At the centre of the site lay a glutamate on a strand of the target, a glyoxalase/bleomycin resistance protein/dioxygenase. Its backbone paired with a strand of the starting design, a 68-residue minibinder, whose sheet also covered a neighbouring helix and a histidine–proline loop. All structures and binding outcomes described here were computed, not measured.

Target sequence: MTIPAIASAQLRIARPTDRLDEVVAFYVTAVGFVELGRFTDHDGFDGVMVGHPAASYHLEFTHAHGHRAGDAPSMDNLLVFYLPDKSDWNAAIQRFESADIKPVQSFNPYWDVNGKTYEDPDGYRIVIQHAAWVA

Starting design: MKKLKLEKIEPVEANGKKYDILHLYTTNSKGKKVYVSVAIPRDSPWKFELTAFVDGKVKTYKQKLEKQ

The glutamate, target E35, made backbone hydrogen bonds with binder S37 and A39. Each candidate was built on the current lead, initially the starting design, and compared with it. All replacements were in the binder.

## Candidate 1

With A14S and F53Y, the complex was predicted to form less readily. Binder S14 exchanged packing on target P53 and A54 for a hydrogen bond to the P53 backbone. Binder Y53 still touched the target helix at A25 and F26 but no longer packed on T29 or I101. Either loss of nonpolar contact could have been responsible.

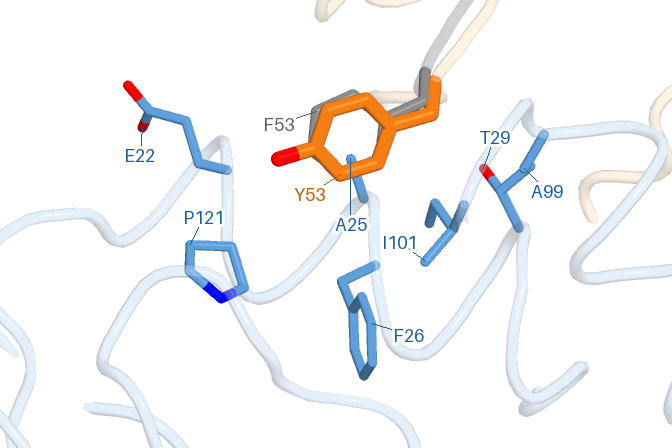
F53Y beside target A25, F26, T29 and I101, with the old side chain gray, the new one orange and target residues blue. Dashes in these pictures mark polar contacts in a single prediction; the text follows the consensus of the predictions, so the two can differ.

## Candidate 2

Variant Y35F, F53Y and T60K showed a predicted gain in affinity and became the current lead. Binder K60 formed a salt bridge with target D21, where threonine had made no lasting contact, and binder F35 gained a backbone hydrogen bond to target R95. This time Y53 kept the phenylalanine's packing and added a hydrogen bond to the target E22 backbone. The charge pair was a plausible contributor, though no replacement was isolated.

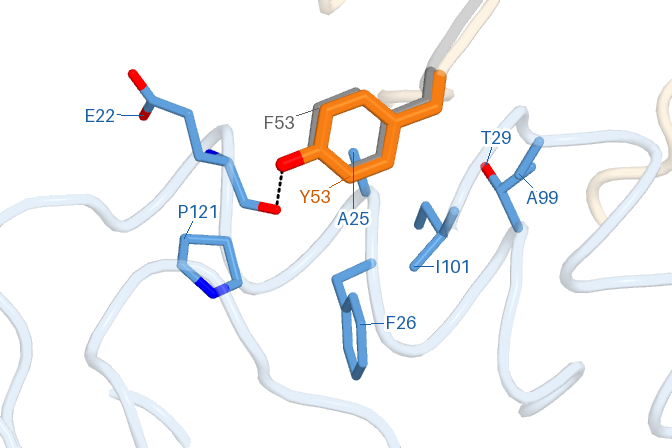
F53Y among target E22, A25, F26, T29 and I101.

## Candidate 3

Y19W, I21E and N28D yielded a far looser predicted binder, with no reliable placement on the target. Binder Y19 and I21 had covered target P53, with I21 also touching V34 and H52, while binder N28 was peripheral. Burying a carboxylate against that largely nonpolar patch would probably have been costly.

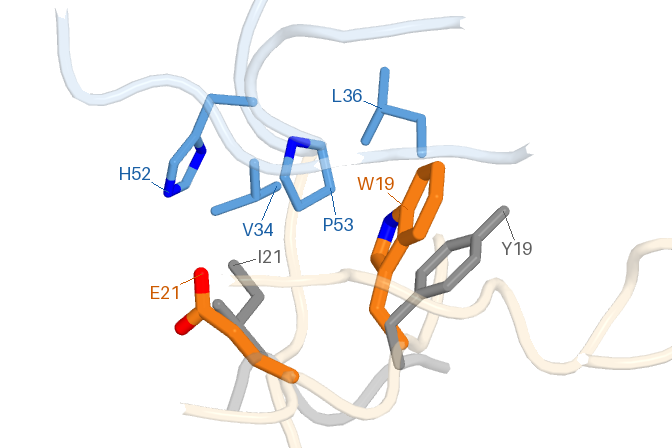
I21E and Y19W with target V34, L36, H52 and P53.

## Candidate 4

N28Q, V38A and E49F sent predicted binding sharply down, and the modelled arrangement became uncertain. Of the original binder residues, only V38 had packed appreciably, against target E35. Alanine would have offered less cover there, while phenylalanine removed an acid near target R38.

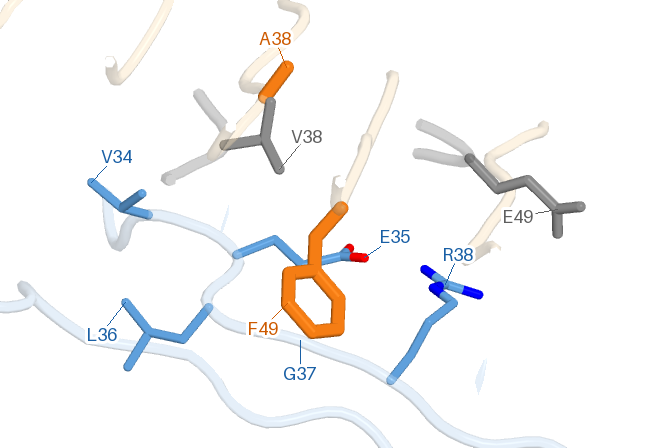
E49F and V38A laid onto the earlier design's pose, near target E35 and R38.

## Candidate 5

After A14I and F35L, the complex was expected to form less readily. Binder L35 preserved the backbone bond to target R95. Binder I14 packed on target P53 instead of A54, while binder V12 and I21 lost target H52 and binder Y19 lost P53. Despite new contacts elsewhere, this rearrangement at the loop may have been unfavorable.

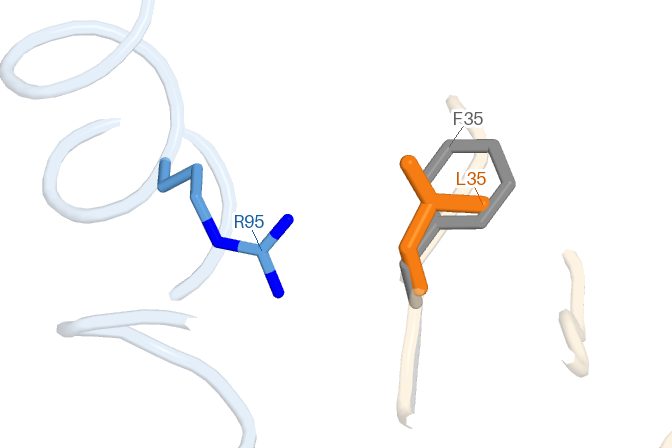
F35L beside target R95.

## Candidate 6

Variant V38R and Y53F showed essentially no change in predicted affinity and was not retained. Binder R38 kept the packing on target E35 and added a salt bridge, but approached the like charge of target R38. Binder F53 gave up target E22 and F26 while reaching A99. These gains and losses may have cancelled.

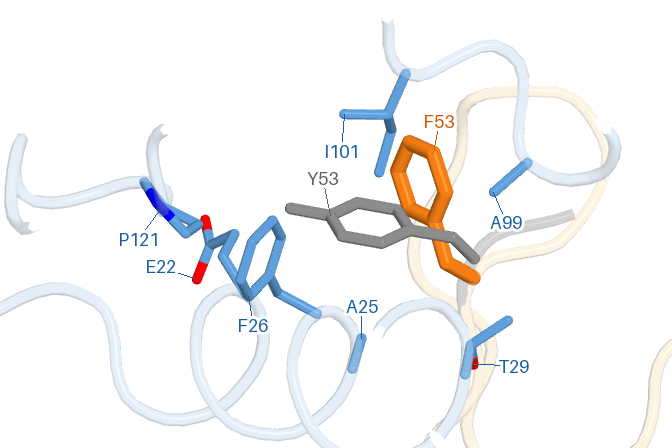
Y53F among target E22, A25, F26, T29, A99 and I101.

## Candidate 7

F35W and V38A yielded a looser predicted binder. Tryptophan retained the backbone bond to target R95, but binder A38 only grazed target E35, and binder T51 lost its packing on target D21. A methyl group was probably too short to cover the glutamate's aliphatic stem.

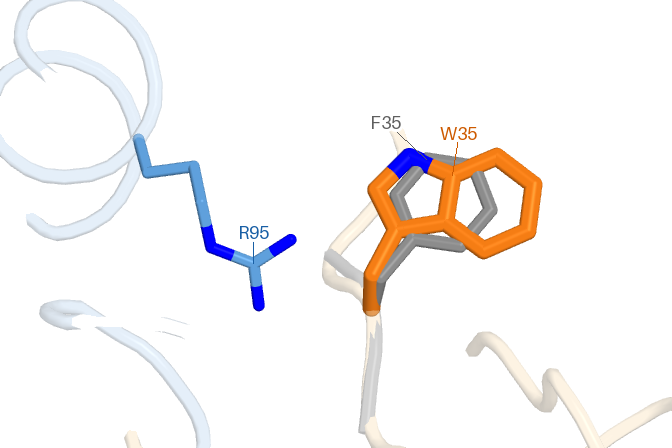
F35W beside target R95.

## Candidate 8

K33T, S37T and A52Q brought a steep fall in predicted binding. Binder T37 bonded to the backbone of target G32 and F33, abandoning serine's pairing with E35, and binder V38 lost E35 too. New contacts from binder T33 to target S98 and binder Q52 to target T29 apparently could not offset the displaced strand.

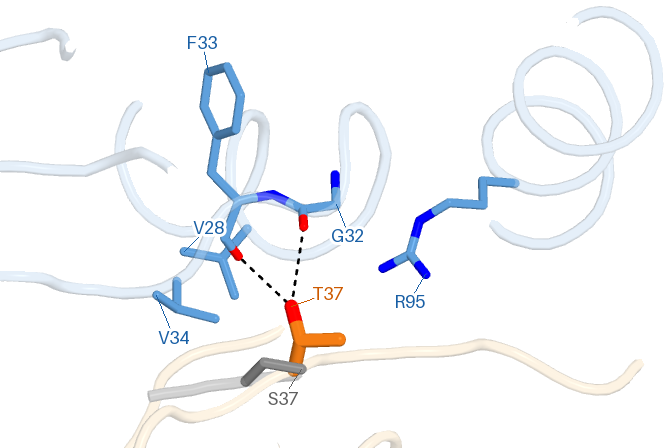
S37T with target G32, F33 and V34.

## Candidate 9

With F35V, V36A and V38I, the complex was predicted to form much less readily, and its geometry was unresolved. These binder positions had met target R95, V28 and E35, respectively. Reshaping so much of the pairing strand may have spoiled its fit.

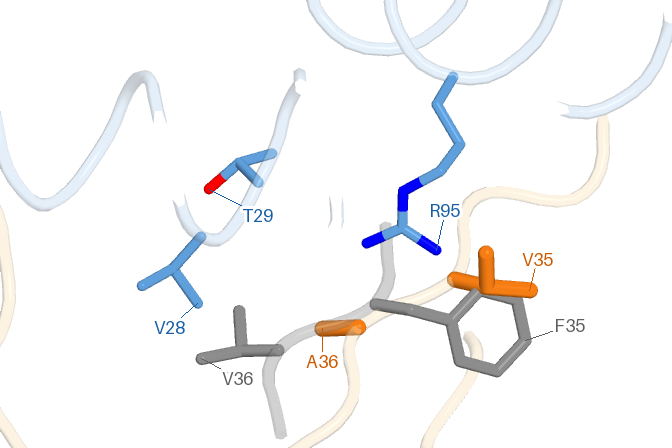
F35V and V36A laid onto the earlier design's pose, near target V28, T29 and R95.

## Candidate 10

Variant V12L and V58E suffered a large predicted loss in affinity and could not be placed with confidence. Binder V12 had rested on target H52, and binder V58 on target D21, E22 and A25. A glutamate beside those two acids would probably have been repelled, although leucine's share was unknown.

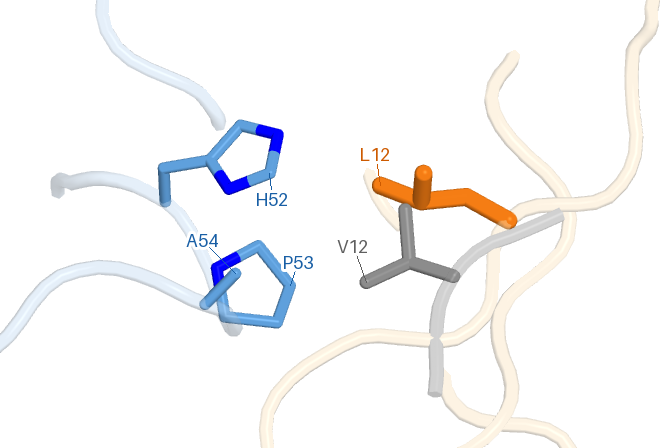
V12L laid onto the earlier design's pose, near target H52, P53 and A54.

## Candidate 11

F35S, L50K and T51L yielded a much looser predicted binder with no dependable binding mode. Binder F35 had bonded to target R95, L50 had packed on target E35, and T51 had met target D21 and A25. Lysine might have suited the glutamate, but would also have lain near target R38. The cause remained unclear.

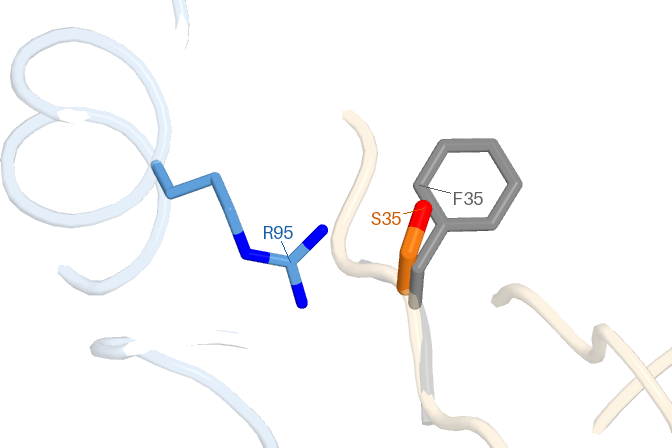
F35S with target R95.

## Candidate 12

E10H, V38T and E49D lowered predicted binding greatly. Binder H10 made no persistent contact, and binder D49 gained a backbone hydrogen bond to target R38. Binder T38 traded packing on target E35 for a bond to its backbone, suggesting that a hydroxyl was a poor substitute for nonpolar cover.

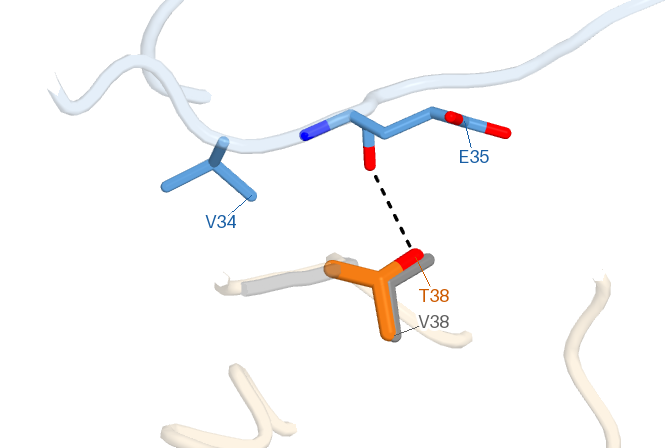
V38T beside target V34 and E35.

## Candidate 13

With T51S and Y53L, the complex was predicted to form more readily, and this became the current lead. Binder S51 packed on target A25, relinquishing threonine's contact with D21 and bond to A25. Binder L53 lost target E22 and F26 but kept A25, T29 and I101. An aromatic ring thus seemed unnecessary, although the contacts did not explain the gain.

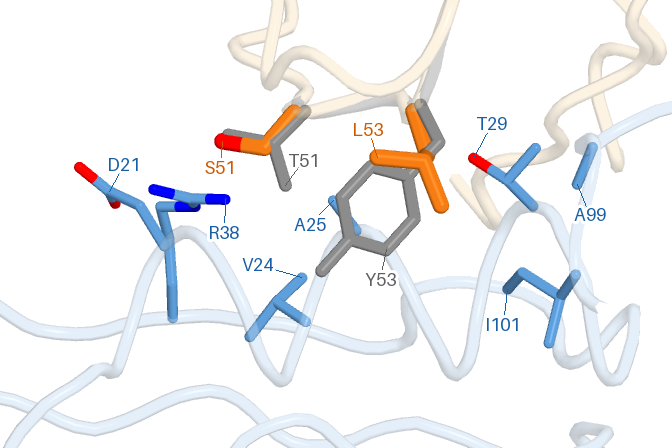
Y53L and T51S with target D21, A25, T29 and I101.

## Candidate 14

Variant E10T, A39I and L53S showed a large predicted loss in affinity. Binder T10 had no stable partner. Binder I39 packed on target V34 and P53 but lost alanine's backbone pairing with E35, and binder S53 kept target T29 while losing A25 and I101. Both strand pairing and helix packing had deteriorated, and either could account for the result.

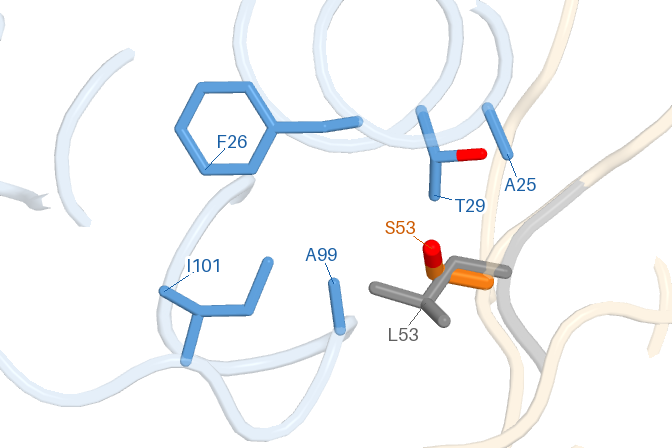
L53S among target A25, T29 and I101.

## Candidate 15

E49D and L50V yielded a looser predicted binder. Aspartate preserved the backbone bond to target R38, but binder V50 scarcely reached target E35, and binder V36 and S51 slipped off the target helix. Leucine's extra length probably mattered.

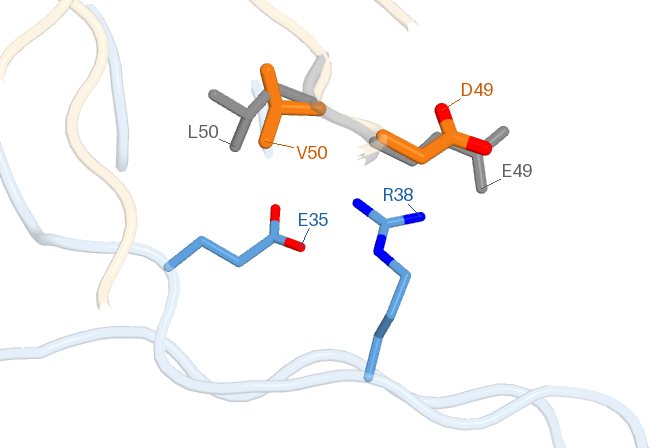
E49D and L50V beside target E35 and R38.

## Candidate 16

A14V and V34T left predicted binding about level and were not retained. Binder V14 covered target P53 and A54 as alanine had, though binder V12 lost target H52. Binder position 34 stayed at the fringe of target T29, which may explain its tolerance.

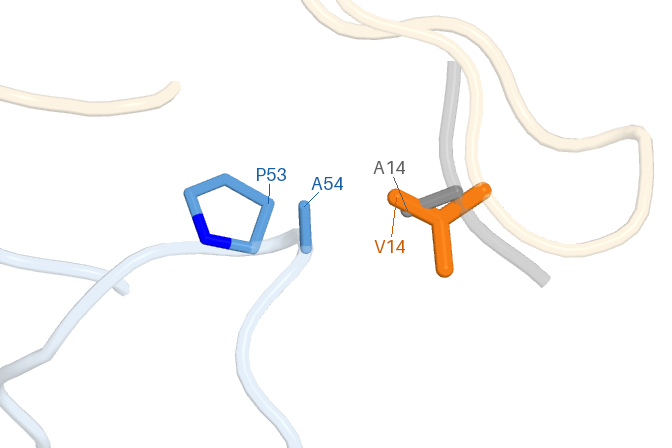
A14V against target P53 and A54.

## The final design

Candidate 13 was the best overall, with a confidently modelled interface and predicted binding far above that of the start. It carried Y35F, T51S, F53L and T60K.

Final sequence: MKKLKLEKIEPVEANGKKYDILHLYTTNSKGKKVFVSVAIPRDSPWKFELSALVDGKVKKYKQKLEKQ

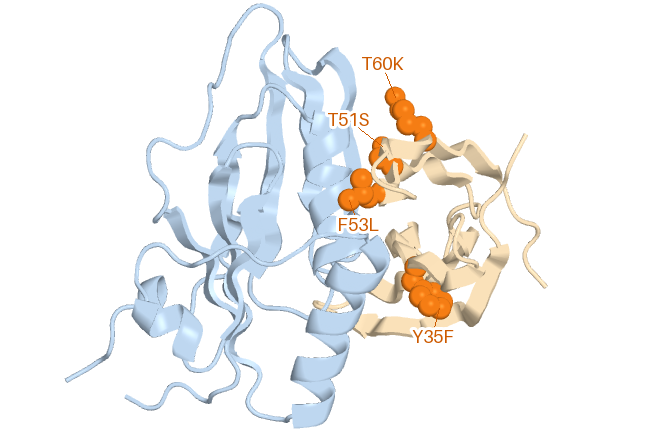
The final complex, with the target pale blue, the binder pale orange and side chains that differ from the start as orange spheres.

Because replacements came in groups, the preferences at each position were inferences. The predictions favored backbone pairing with target E35 through small residues at binder 37 and 39, with V38 and L50 covering the glutamate's side chain; arginine at 38 appeared tolerable. At the target's H52–A54 loop they favored nonpolar packing from binder V12, Y19 and I21, with alanine or valine at 14. On the helix side they favored binder V36 against target V28, a medium or large hydrophobe at 53 against target A25, T29 and I101, serine at 51, an uncharged V58, and lysine at 60 facing target D21. Phenylalanine remained the preferred choice at binder 35, although its bond to target R95 came from the backbone.

The changes to avoid, all found in candidates predicted to bind more weakly, were acids at binder 21 or 58, branched residues at 37 or 39, alanine, threonine or isoleucine at 38, valine or lysine at 50, and serine at 53.